Scientist: The starting design is an 84-residue minibinder against a diguanylate cyclase/phosphodiesterase from Paenibacillus.

Target: MENVLVSCLTRLLSKDKQLYEHCLRVGNMAKRIAPYLDFNDQQTRKFVIGCCIHDVGKMLLPDDILNKSAPLNEEEWKVMRLHPLLGTQLILREGMLDQDIVDIVRFHHERWDGQGYPFGISGDKIPPMARMCSIMDAFDSMISDRPYRRGMSIQEAKEELWRHIGTQFDLLYVERFLHLPEDLSSALGQ

Starting design: MVREKLKAFIEILAEQFKTAYELLKKGRSLEIGQFLYEELIDQSHAFGIITEEEYEKLMEAADTEDKDKLLEAFKSVIDILAKR

Predicted starting complex, target first:
Amino acid sequence: MENVLVSCLTRLLSKDKQLYEHCLRVGNMAKRIAPYLDFNDQQTRKFVIGCCIHDVGKMLLPDDILNKSAPLNEEEWKVMRLHPLLGTQLILREGMLDQDIVDIVRFHHERWDGQGYPFGISGDKIPPMARMCSIMDAFDSMISDRPYRRGMSIQEAKEELWRHIGTQFDLLYVERFLHLPEDLSSALGQ
Amino acid sequence: MVREKLKAFIEILAEQFKTAYELLKKGRSLEIGQFLYEELIDQSHAFGIITEEEYEKLMEAADTEDKDKLLEAFKSVIDILAKR
């Protein structure tokens, strides 16, 4: 498990520094929120590892899609949506045996309402760690600057999470994210 | 009743097989094509969309160093899904 984590992080850093840093921020959020999810130490370790490597499949996408400085068109988006499949196979072939970690990578773009990808599963069919990963992934994306737009403020991003309860996100996990202690919430944007 | 959900899964899988097929055809490596094919076949089986016999046959088709054979495997499963 740790050998696969180190291999994936090394590859991410060498391939795309911004993607590497995004993955680390999501993993750091996972570590900080885990006590508020009632996870034991083993669950916390799996959750943090899965969040650190959730986007590893992007390294296998065509560079002109991965590195595009403008919004993706419809056909490019179809290709982008393959990254959970690619990431899953990549970590399995690297020797990842932990199914909870594999399921974070596989399902972190599923939506509560079933309109997500890669398979369109919904509700409690989505593993809990993947549901929480999707929230933190979305939060980091909203607050991070892009070549084509500035990131939202932390408060604006929290309001967007709230607005998408019951569609994109599970109510339970959004509420736990939004009710983190104030000093911890301020640090998540670092 | 919930046959709409099954049809939706089939359509999602078929779209992804087609997208992966086009990537392989346009020059993505055989290994990338195999990653996508194998994951999509595994999940098609896990969702009960393909039978055990189909799974075994389709997965054996991925064990090739011939890109054209893998492209034909993609076409075969796309045809199978279209008939579901």
């Amino acid at each position: 498990m740790e050998n696969v984590l180190v291999s994936c992080l090394t590859r991410l850093l060498s391939k795309d520094k911004q993607l590497y840093e995004h993955c680390l921020r999501v993993g750091n959020m996972a570590k900080r929120i885990a006590p508020y999810l009632d996870f034991n130490d083993q669950q916390t370790r799996k959750f943090v590892i899965g969040c650190c490597i959730h986007d590893v499949g992007k390294m296998l996408l065509p560079d002109d899609i991965l590195n595009k400085s403008a919004p993706l068109n419809e056909e490019e988006w179809k290709v982008m949506r393959l990254h959970p499949l690619l990431g899953t196979q990549l970590i399995l072939r690297e020797g990842m045996l932990d199914q909870d970690i594999v399921d974070i990578v596989r399902f972190h773009h599923e939506r509560w309402d079933g309109q997500g990808y890669p398979f369109g599963i919904s509700g409690d069919k989505i593993p809990p760690m993947a549901r929480m990963c999707s929230i933190m992934d979305a939060f980091d994306s909203m607050i991070s600057d892009r070549p084509y737009r500035r990131g939202m403020s932390i408060q604006e991003a929290k309001e967007e999470l709230w607005r998408h309860i019951g569609t994109q996100f599970d109510l339970l996990y959004v509420e736990r994210f939004l009710h983190l202690p104030e000093d911890l919430s301020s640090a998540l944007g670092q | 009743m919930v046959r709409e959900k099954l049809k939706a899964f089939i359509e999602i899988l078929a779209e992804q097989f087609k997208t992966a097929y086009e990537l392989l055809k346009k020059g993505r490596s055989l290994e990338i094509g195999q990653f996508l094919y194998e994951e999509l076949i595994d999940q098609s089986h896990a969702f009960g969309i393909i039978t055990e016999e189909e799974y075994e046959k389709l997965m054996e088709a991925a064990d090739t160093e011939d890109k054209d054979k893998l492209l034909e495997a993609f076409k075969s499963v796309i045809d199978i899904l279209a008939k579901r």

How does it sit?

Colleague: The binder's first helix runs past target Lys78, Val79 and Leu82 and a loop bearing Pro118, Phe119 and Ile121. Its second helix covers target Leu60, Leu85 and Leu86, with salt bridges to Arg93 and Arg106. All structures and outcomes here are computed, with nothing measured. Each step alters the incumbent, the best binder so far.

Scientist: Take E15Y+Q16F+Q43Y. Binder Glu15 pairs with target Lys78, Gln16 touches Leu82 and hydrogen-bonds to Pro118's backbone, and Gln43 meets Arg106 and Phe119. Should I expect binding to stay intact?

Colleague: Expect it to be far worse, with no reliable pose predicted. Swapping polar side chains for bulky rings may cause crowding, but no single change can be blamed.

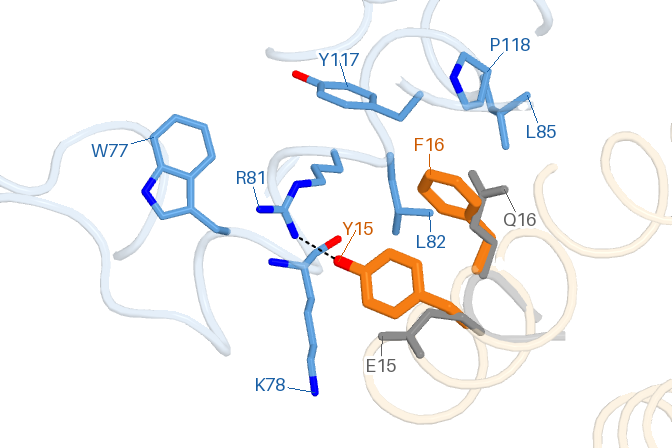
Q16F and E15Y near target Lys78, Leu82 and Pro118, with old side chains gray, new ones orange and target residues blue. Each close-up shows one of several predicted models, with close polar atoms joined by dashes; the text goes by what most predictions agree on, which may be fewer bonds.

Scientist: How does E15I alone, replacing the partner of target Lys78, affect recognition?

Colleague: Predicted recognition suffers. Ile15 finds no lasting contact, so the salt bridge is probably lost with nothing in return.

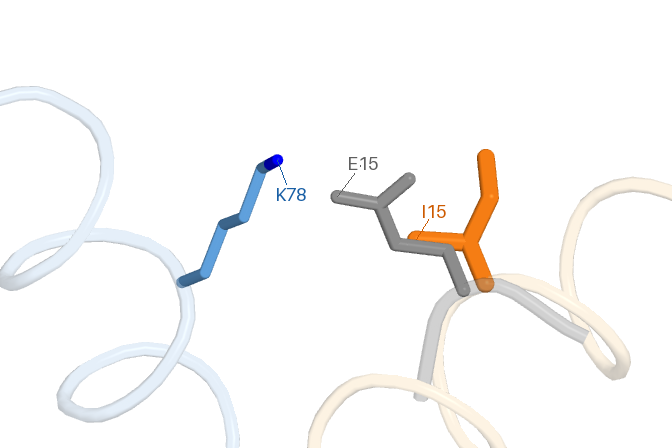
E15I beside target Lys78.

Scientist: Would I12F+E15A+L36G make binding worse or better? Besides that Lys78 bridge, it involves binder Ile12, on target Phe119, and Leu36, on Leu82, Leu85 and Leu86.

Colleague: Far worse, in the prediction, and the placement becomes uncertain. Glycine removes a hydrophobic side chain and tends to loosen helices, though the other changes may contribute.

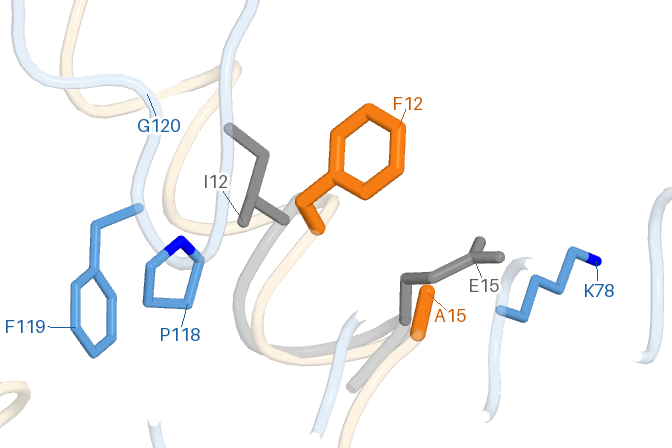
I12F and E15A near target Phe119 and Lys78, with the variant laid onto the earlier pose.

Scientist: Binder Glu38 pairs with target Arg93, and Gln43 lies against Arg106 and Phe119. Will the target be bound less tightly after E38R+Q43E?

Colleague: Yes, much less tightly, it is predicted, with no trustworthy pose. Arg38 could repel target Arg93, but its effect cannot be separated from that of the new charge at 43.

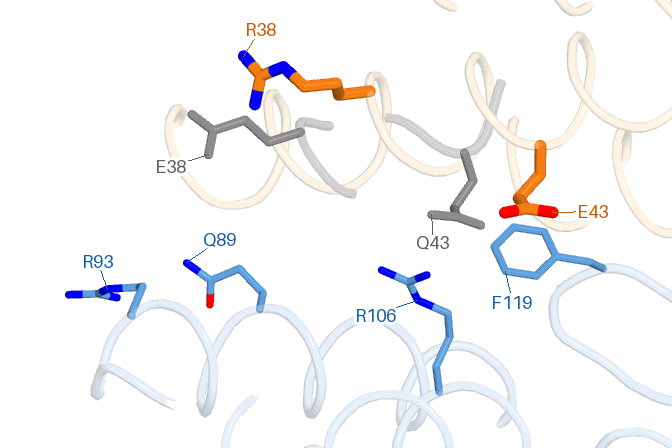
Q43E and E38R near target Arg93, Arg106 and Phe119.

Scientist: Should I expect F35W+L36V to alter binding? Binder Phe35 touches target Leu60, Gln89, Leu90 and Arg93, beside Leu36 on the leucine patch.

Colleague: Yes, for the worse, as modelled. Trp35 keeps the same neighbours, while Val36 reaches only Leu86, and binder Phe9 shifts from target Ile121 to Phe119. Valine's shorter reach is a plausible cause, though the larger ring may matter too.

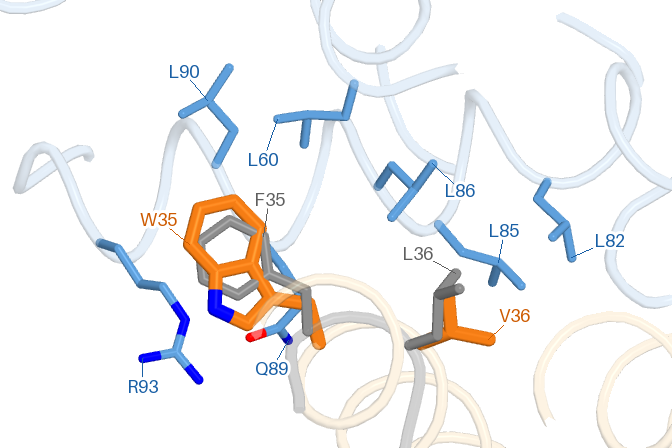
F35W and L36V against target Leu60, Leu82, Leu85, Leu86 and Arg93.

Scientist: Binder Arg28 hydrogen-bonds to target Leu60's backbone and touches Pro62, Leu40 rests on Leu85, and Phe47 on Phe119 and Ile121. What does R28K+L40F+F47N do to recognition?

Colleague: Computed recognition suffers greatly, and no dependable pose emerges. Asparagine seems a poor replacement for a ring against hydrophobic partners, but separate parts of the interface change together here.

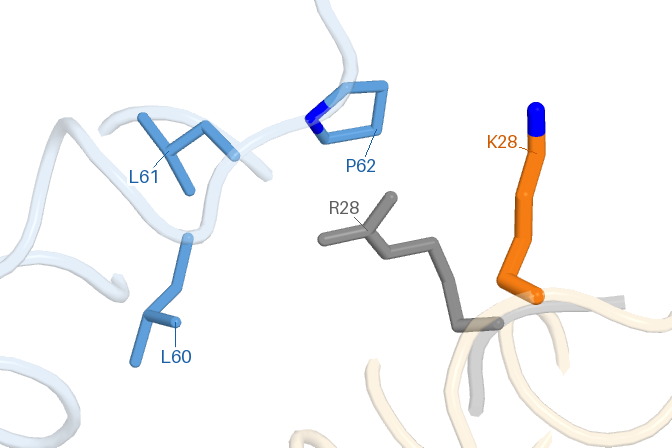
R28K near target Leu60, Leu61 and Pro62.

Scientist: Binder Glu39 lies along target Leu85, Thr88 and Gln89, hydrogen-bonding to Gln89 and pairing with Arg106. Would E39S be worse or better?

Colleague: Worse, by prediction. Ser39 still touches Leu85 and Gln89, but both polar links vanish, and binder Gln43 leaves Arg106. Serine presumably lacks the necessary reach and charge.

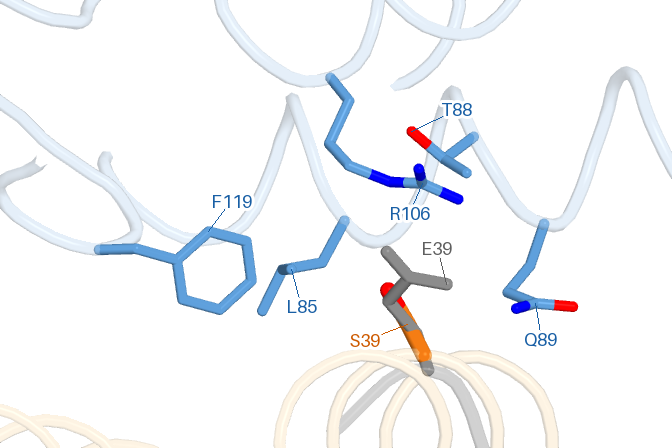
E39S near target Leu85, Gln89 and Arg106.

Scientist: Binder Leu13 sits against target Phe119. Will the hold be looser after L13Y?

Colleague: No, it is predicted to be about equally tight, so the incumbent stays. Tyr13 also meets Phe119, suggesting room for a ring. Binder Phe9 loses Ile121, and Gln16 its hydrogen bond to Pro118, without evident net cost.

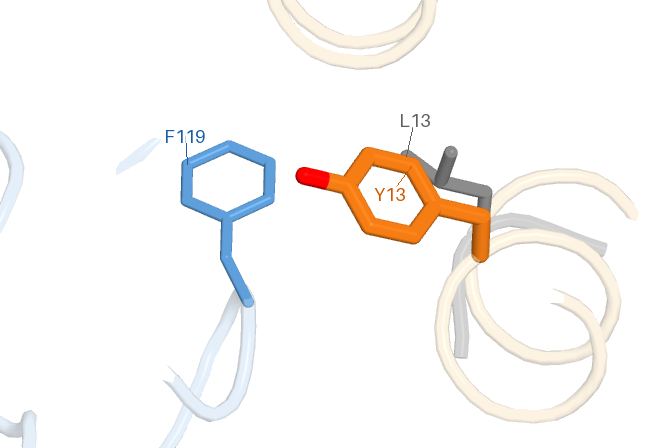
L13Y beside target Phe119.

Scientist: E39L replaces the glutamate linked to target Gln89 and Arg106. Should I expect binding to survive unchanged?

Colleague: Expect it to be far worse. The modelled binder adopts a different pose, with Leu39 against target Leu5. Leucine can form neither polar link, and those links may help set the binder's position.

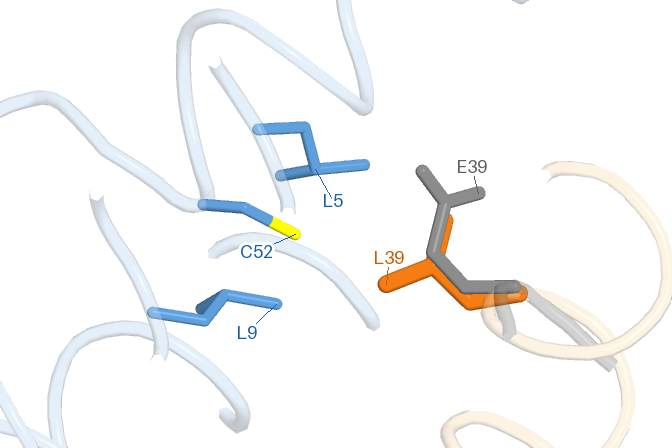
E39L near target Leu5, Leu9 and Cys52, with the old binder laid onto the new pose.

Scientist: What about recognition after F9L+L36D+E39L? Binder Phe9 touches target Ile121, Leu36 the leucine patch, and Glu39 Gln89 and Arg106.

Colleague: It suffers badly in the prediction, with no credible pose. E39L was already very damaging alone, and aspartate facing leucines probably adds the cost of burying a charge.

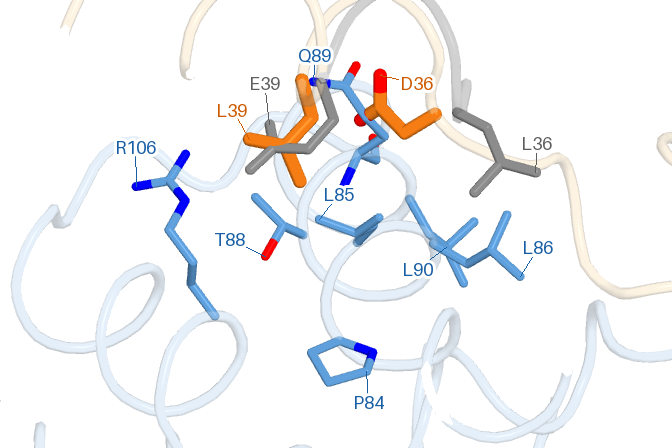
E39L and L36D near target Leu85, Leu86, Gln89 and Arg106, with the variant laid onto the earlier pose.

Scientist: Would F35L help or hurt, replacing the ring that meets target Leu60, Gln89, Leu90 and Arg93?

Colleague: It is predicted to help, and becomes the incumbent. Leu35 keeps Gln89 and Arg93, trading Leu60 and Leu90 for Leu86. Binder Glu38 now touches Gln89 and Asp63 pairs with Arg93, although Arg28 loses its hydrogen bond to Leu60. A smaller hydrophobic side chain may let the helix settle more comfortably.

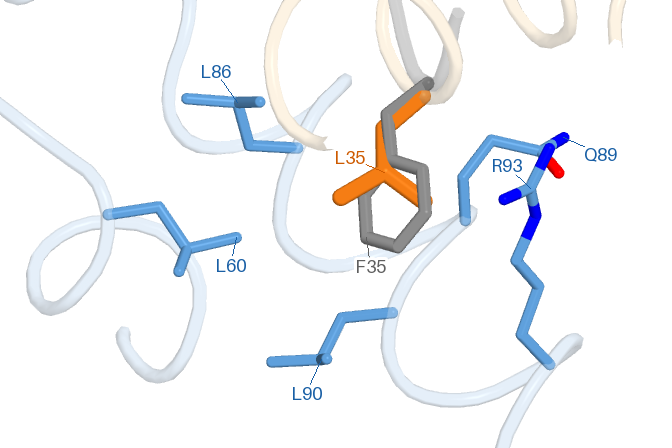
F35L among target Leu60, Leu86, Gln89, Leu90 and Arg93.

Scientist: Binder Lys5 and Ala8, in the first helix, make no consistent target contact. Will binding be less tight after K5E+A8H?

Colleague: No, tighter, as computed, and both changes are carried forward. Glu5 forms a salt bridge with target Lys125, while His8 has no stable partner. The charge reversal is an appealing explanation, but neither change is tested alone.

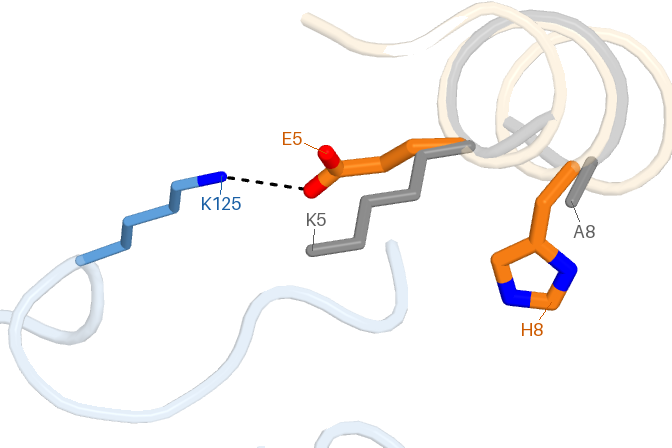
K5E and A8H near target Lys125.

Scientist: Should I expect E39D to leave binding intact? The glutamate touches target Leu85 and Thr88 and bonds to Gln89 and Arg106.

Colleague: No, the prediction is far worse. Asp39 keeps both polar links but loses Thr88. Binder Leu35 also loses Leu86, Leu36 loses Leu85, and Asp63 loses Arg93. Perhaps the shorter side chain maintains its bonds by pulling the helix out of position, so charge alone seems insufficient.

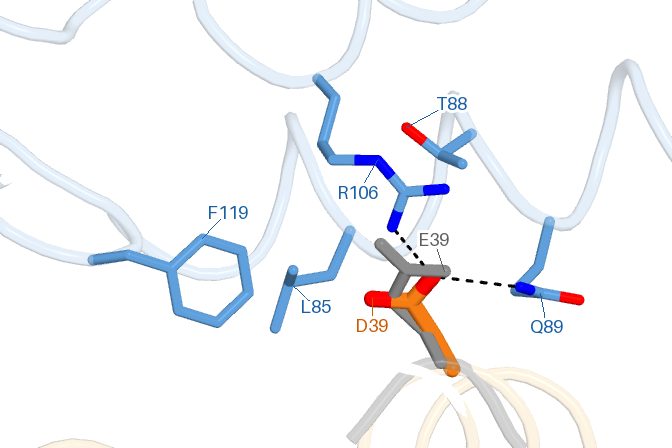
E39D near target Thr88, Gln89 and Arg106.

Scientist: How does F9Y+L23Y+L36M affect recognition? Binder Phe9 lies on target Ile121, Leu23 on Val79, and Leu36 on Leu82, Leu85 and Leu86.

Colleague: Predicted recognition drops sharply. The tyrosines keep those partners, while Met36 misses Leu85. Binder Asp42 gains a hydrogen bond to Gln89, and Asp63 loses Arg93. These modest shifts don't explain so large a fall.

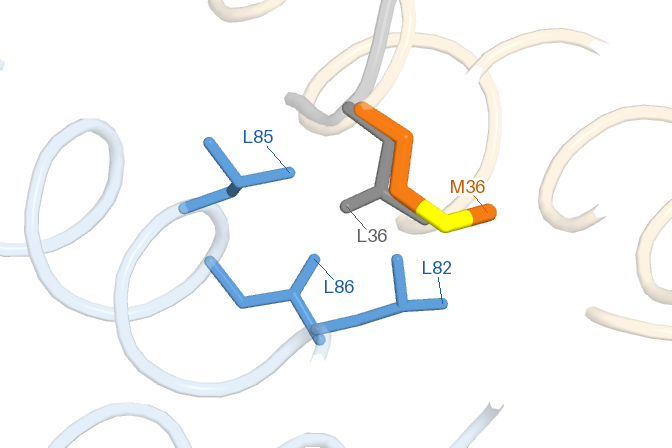
L36M against target Leu82, Leu85 and Leu86.

Scientist: Would I12N+Q16P+L30V be worse or better? Binder Ile12 touches target Phe119, Gln16 meets Leu82 and bonds to Pro118's backbone, and Leu30 has no regular partner.

Colleague: Better, by prediction, and all are kept. Asn12 stays on Phe119, Pro16 only grazes Leu82, Leu85 and Pro118, and Val30 still has no partner. Binder His8 now hydrogen-bonds to the backbones of target Gly114 and Gly120. Glu15 touches Lys78 without their salt bridge, and Asp63's bridge to Arg93 goes. Proline usually disrupts helices, but here it might help bring His8 toward the loop; the individual contributions are unresolved.

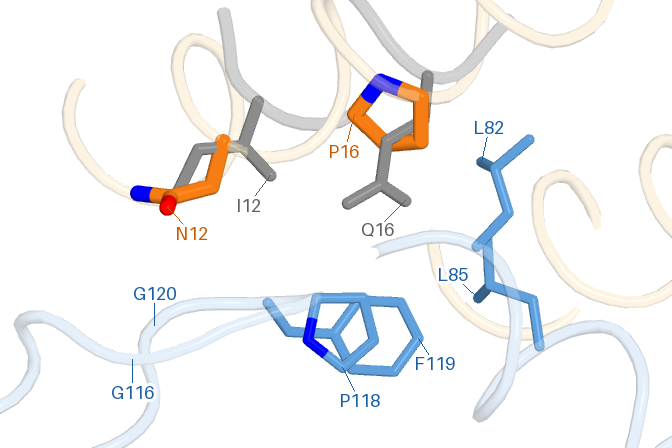
Q16P and I12N near target Leu82, Pro118, Phe119 and Gly120.

Scientist: Will the target be held less tightly after L36A, at the leucine facing target Leu82, Leu85 and Leu86?

Colleague: Yes, far less tightly, as modelled. Ala36 merely brushes Leu85. Binder Leu40 loses Leu85, Phe47 loses Phe119, and Arg28 loses its hydrogen bond to Leu60, present again in the incumbent. New contacts from Phe9 to Phe119, Ile32 to Leu86 and Asp42 to Gln89 don't compensate. Alanine probably leaves a hollow that unsettles the surrounding interface.

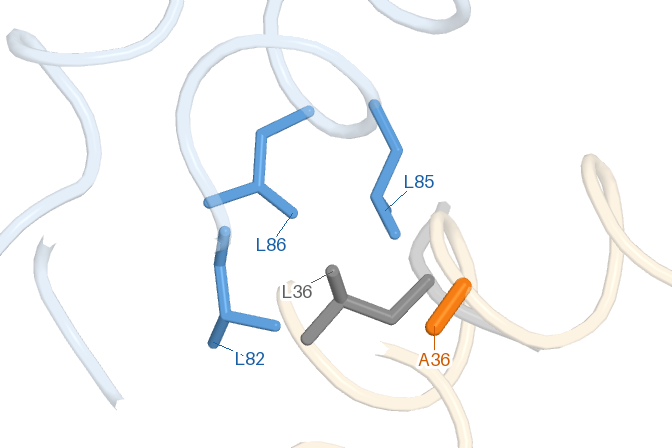
L36A facing target Leu82, Leu85 and Leu86.

Scientist: Which design comes out best overall?

Colleague: The one carrying K5E+A8H+I12N+Q16P+L30V+F35L. It is predicted to bind far better than the start, with a confidently modelled interface.

Final design: MVREELKHFIENLAEPFKTAYELLKKGRSVEIGQLLYEELIDQSHAFGIITEEEYEKLMEAADTEDKDKLLEAFKSVIDILAKR

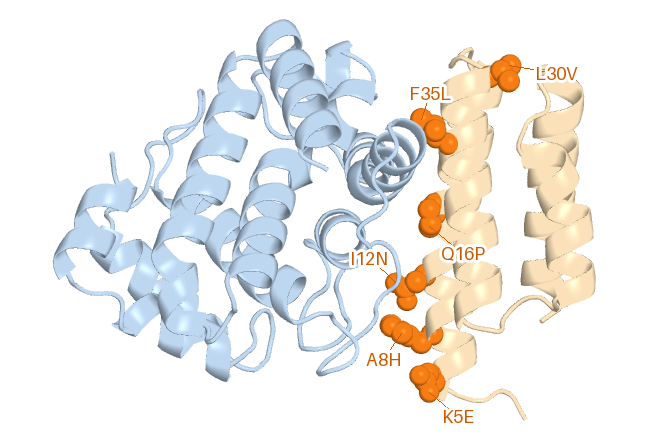
The whole final complex, with the target pale blue, the binder pale orange and side chains that differ from the start as orange spheres.

Scientist: So what does this target want from a binder?

Colleague: The predictions favor leucine at binder position 36, filling the patch of target Leu82, Leu85 and Leu86, and glutamate at 39, long enough and suitably charged to reach Gln89 and Arg106. Leucine beats phenylalanine at 35, while 13 accepts leucine or tyrosine against target Phe119.

They also favor acids facing the target's basic residues: binder Glu5 at Lys125, Glu38 at Arg93, and Glu15, which ends up touching Lys78 and pairing with Arg81. Binder Phe9 and Phe47 cover the target loop around Phe119 and Ile121, and His8 bonds to its backbone. Of these, only position 15 is tested alone, and Asn12, Pro16 and Val30 are supported only as a set.

The predictions argue against shrinking Leu36, shortening or neutralising Glu39, and putting isoleucine at 15. Every variant without Leu36 fares worse, though only alanine isolates that position.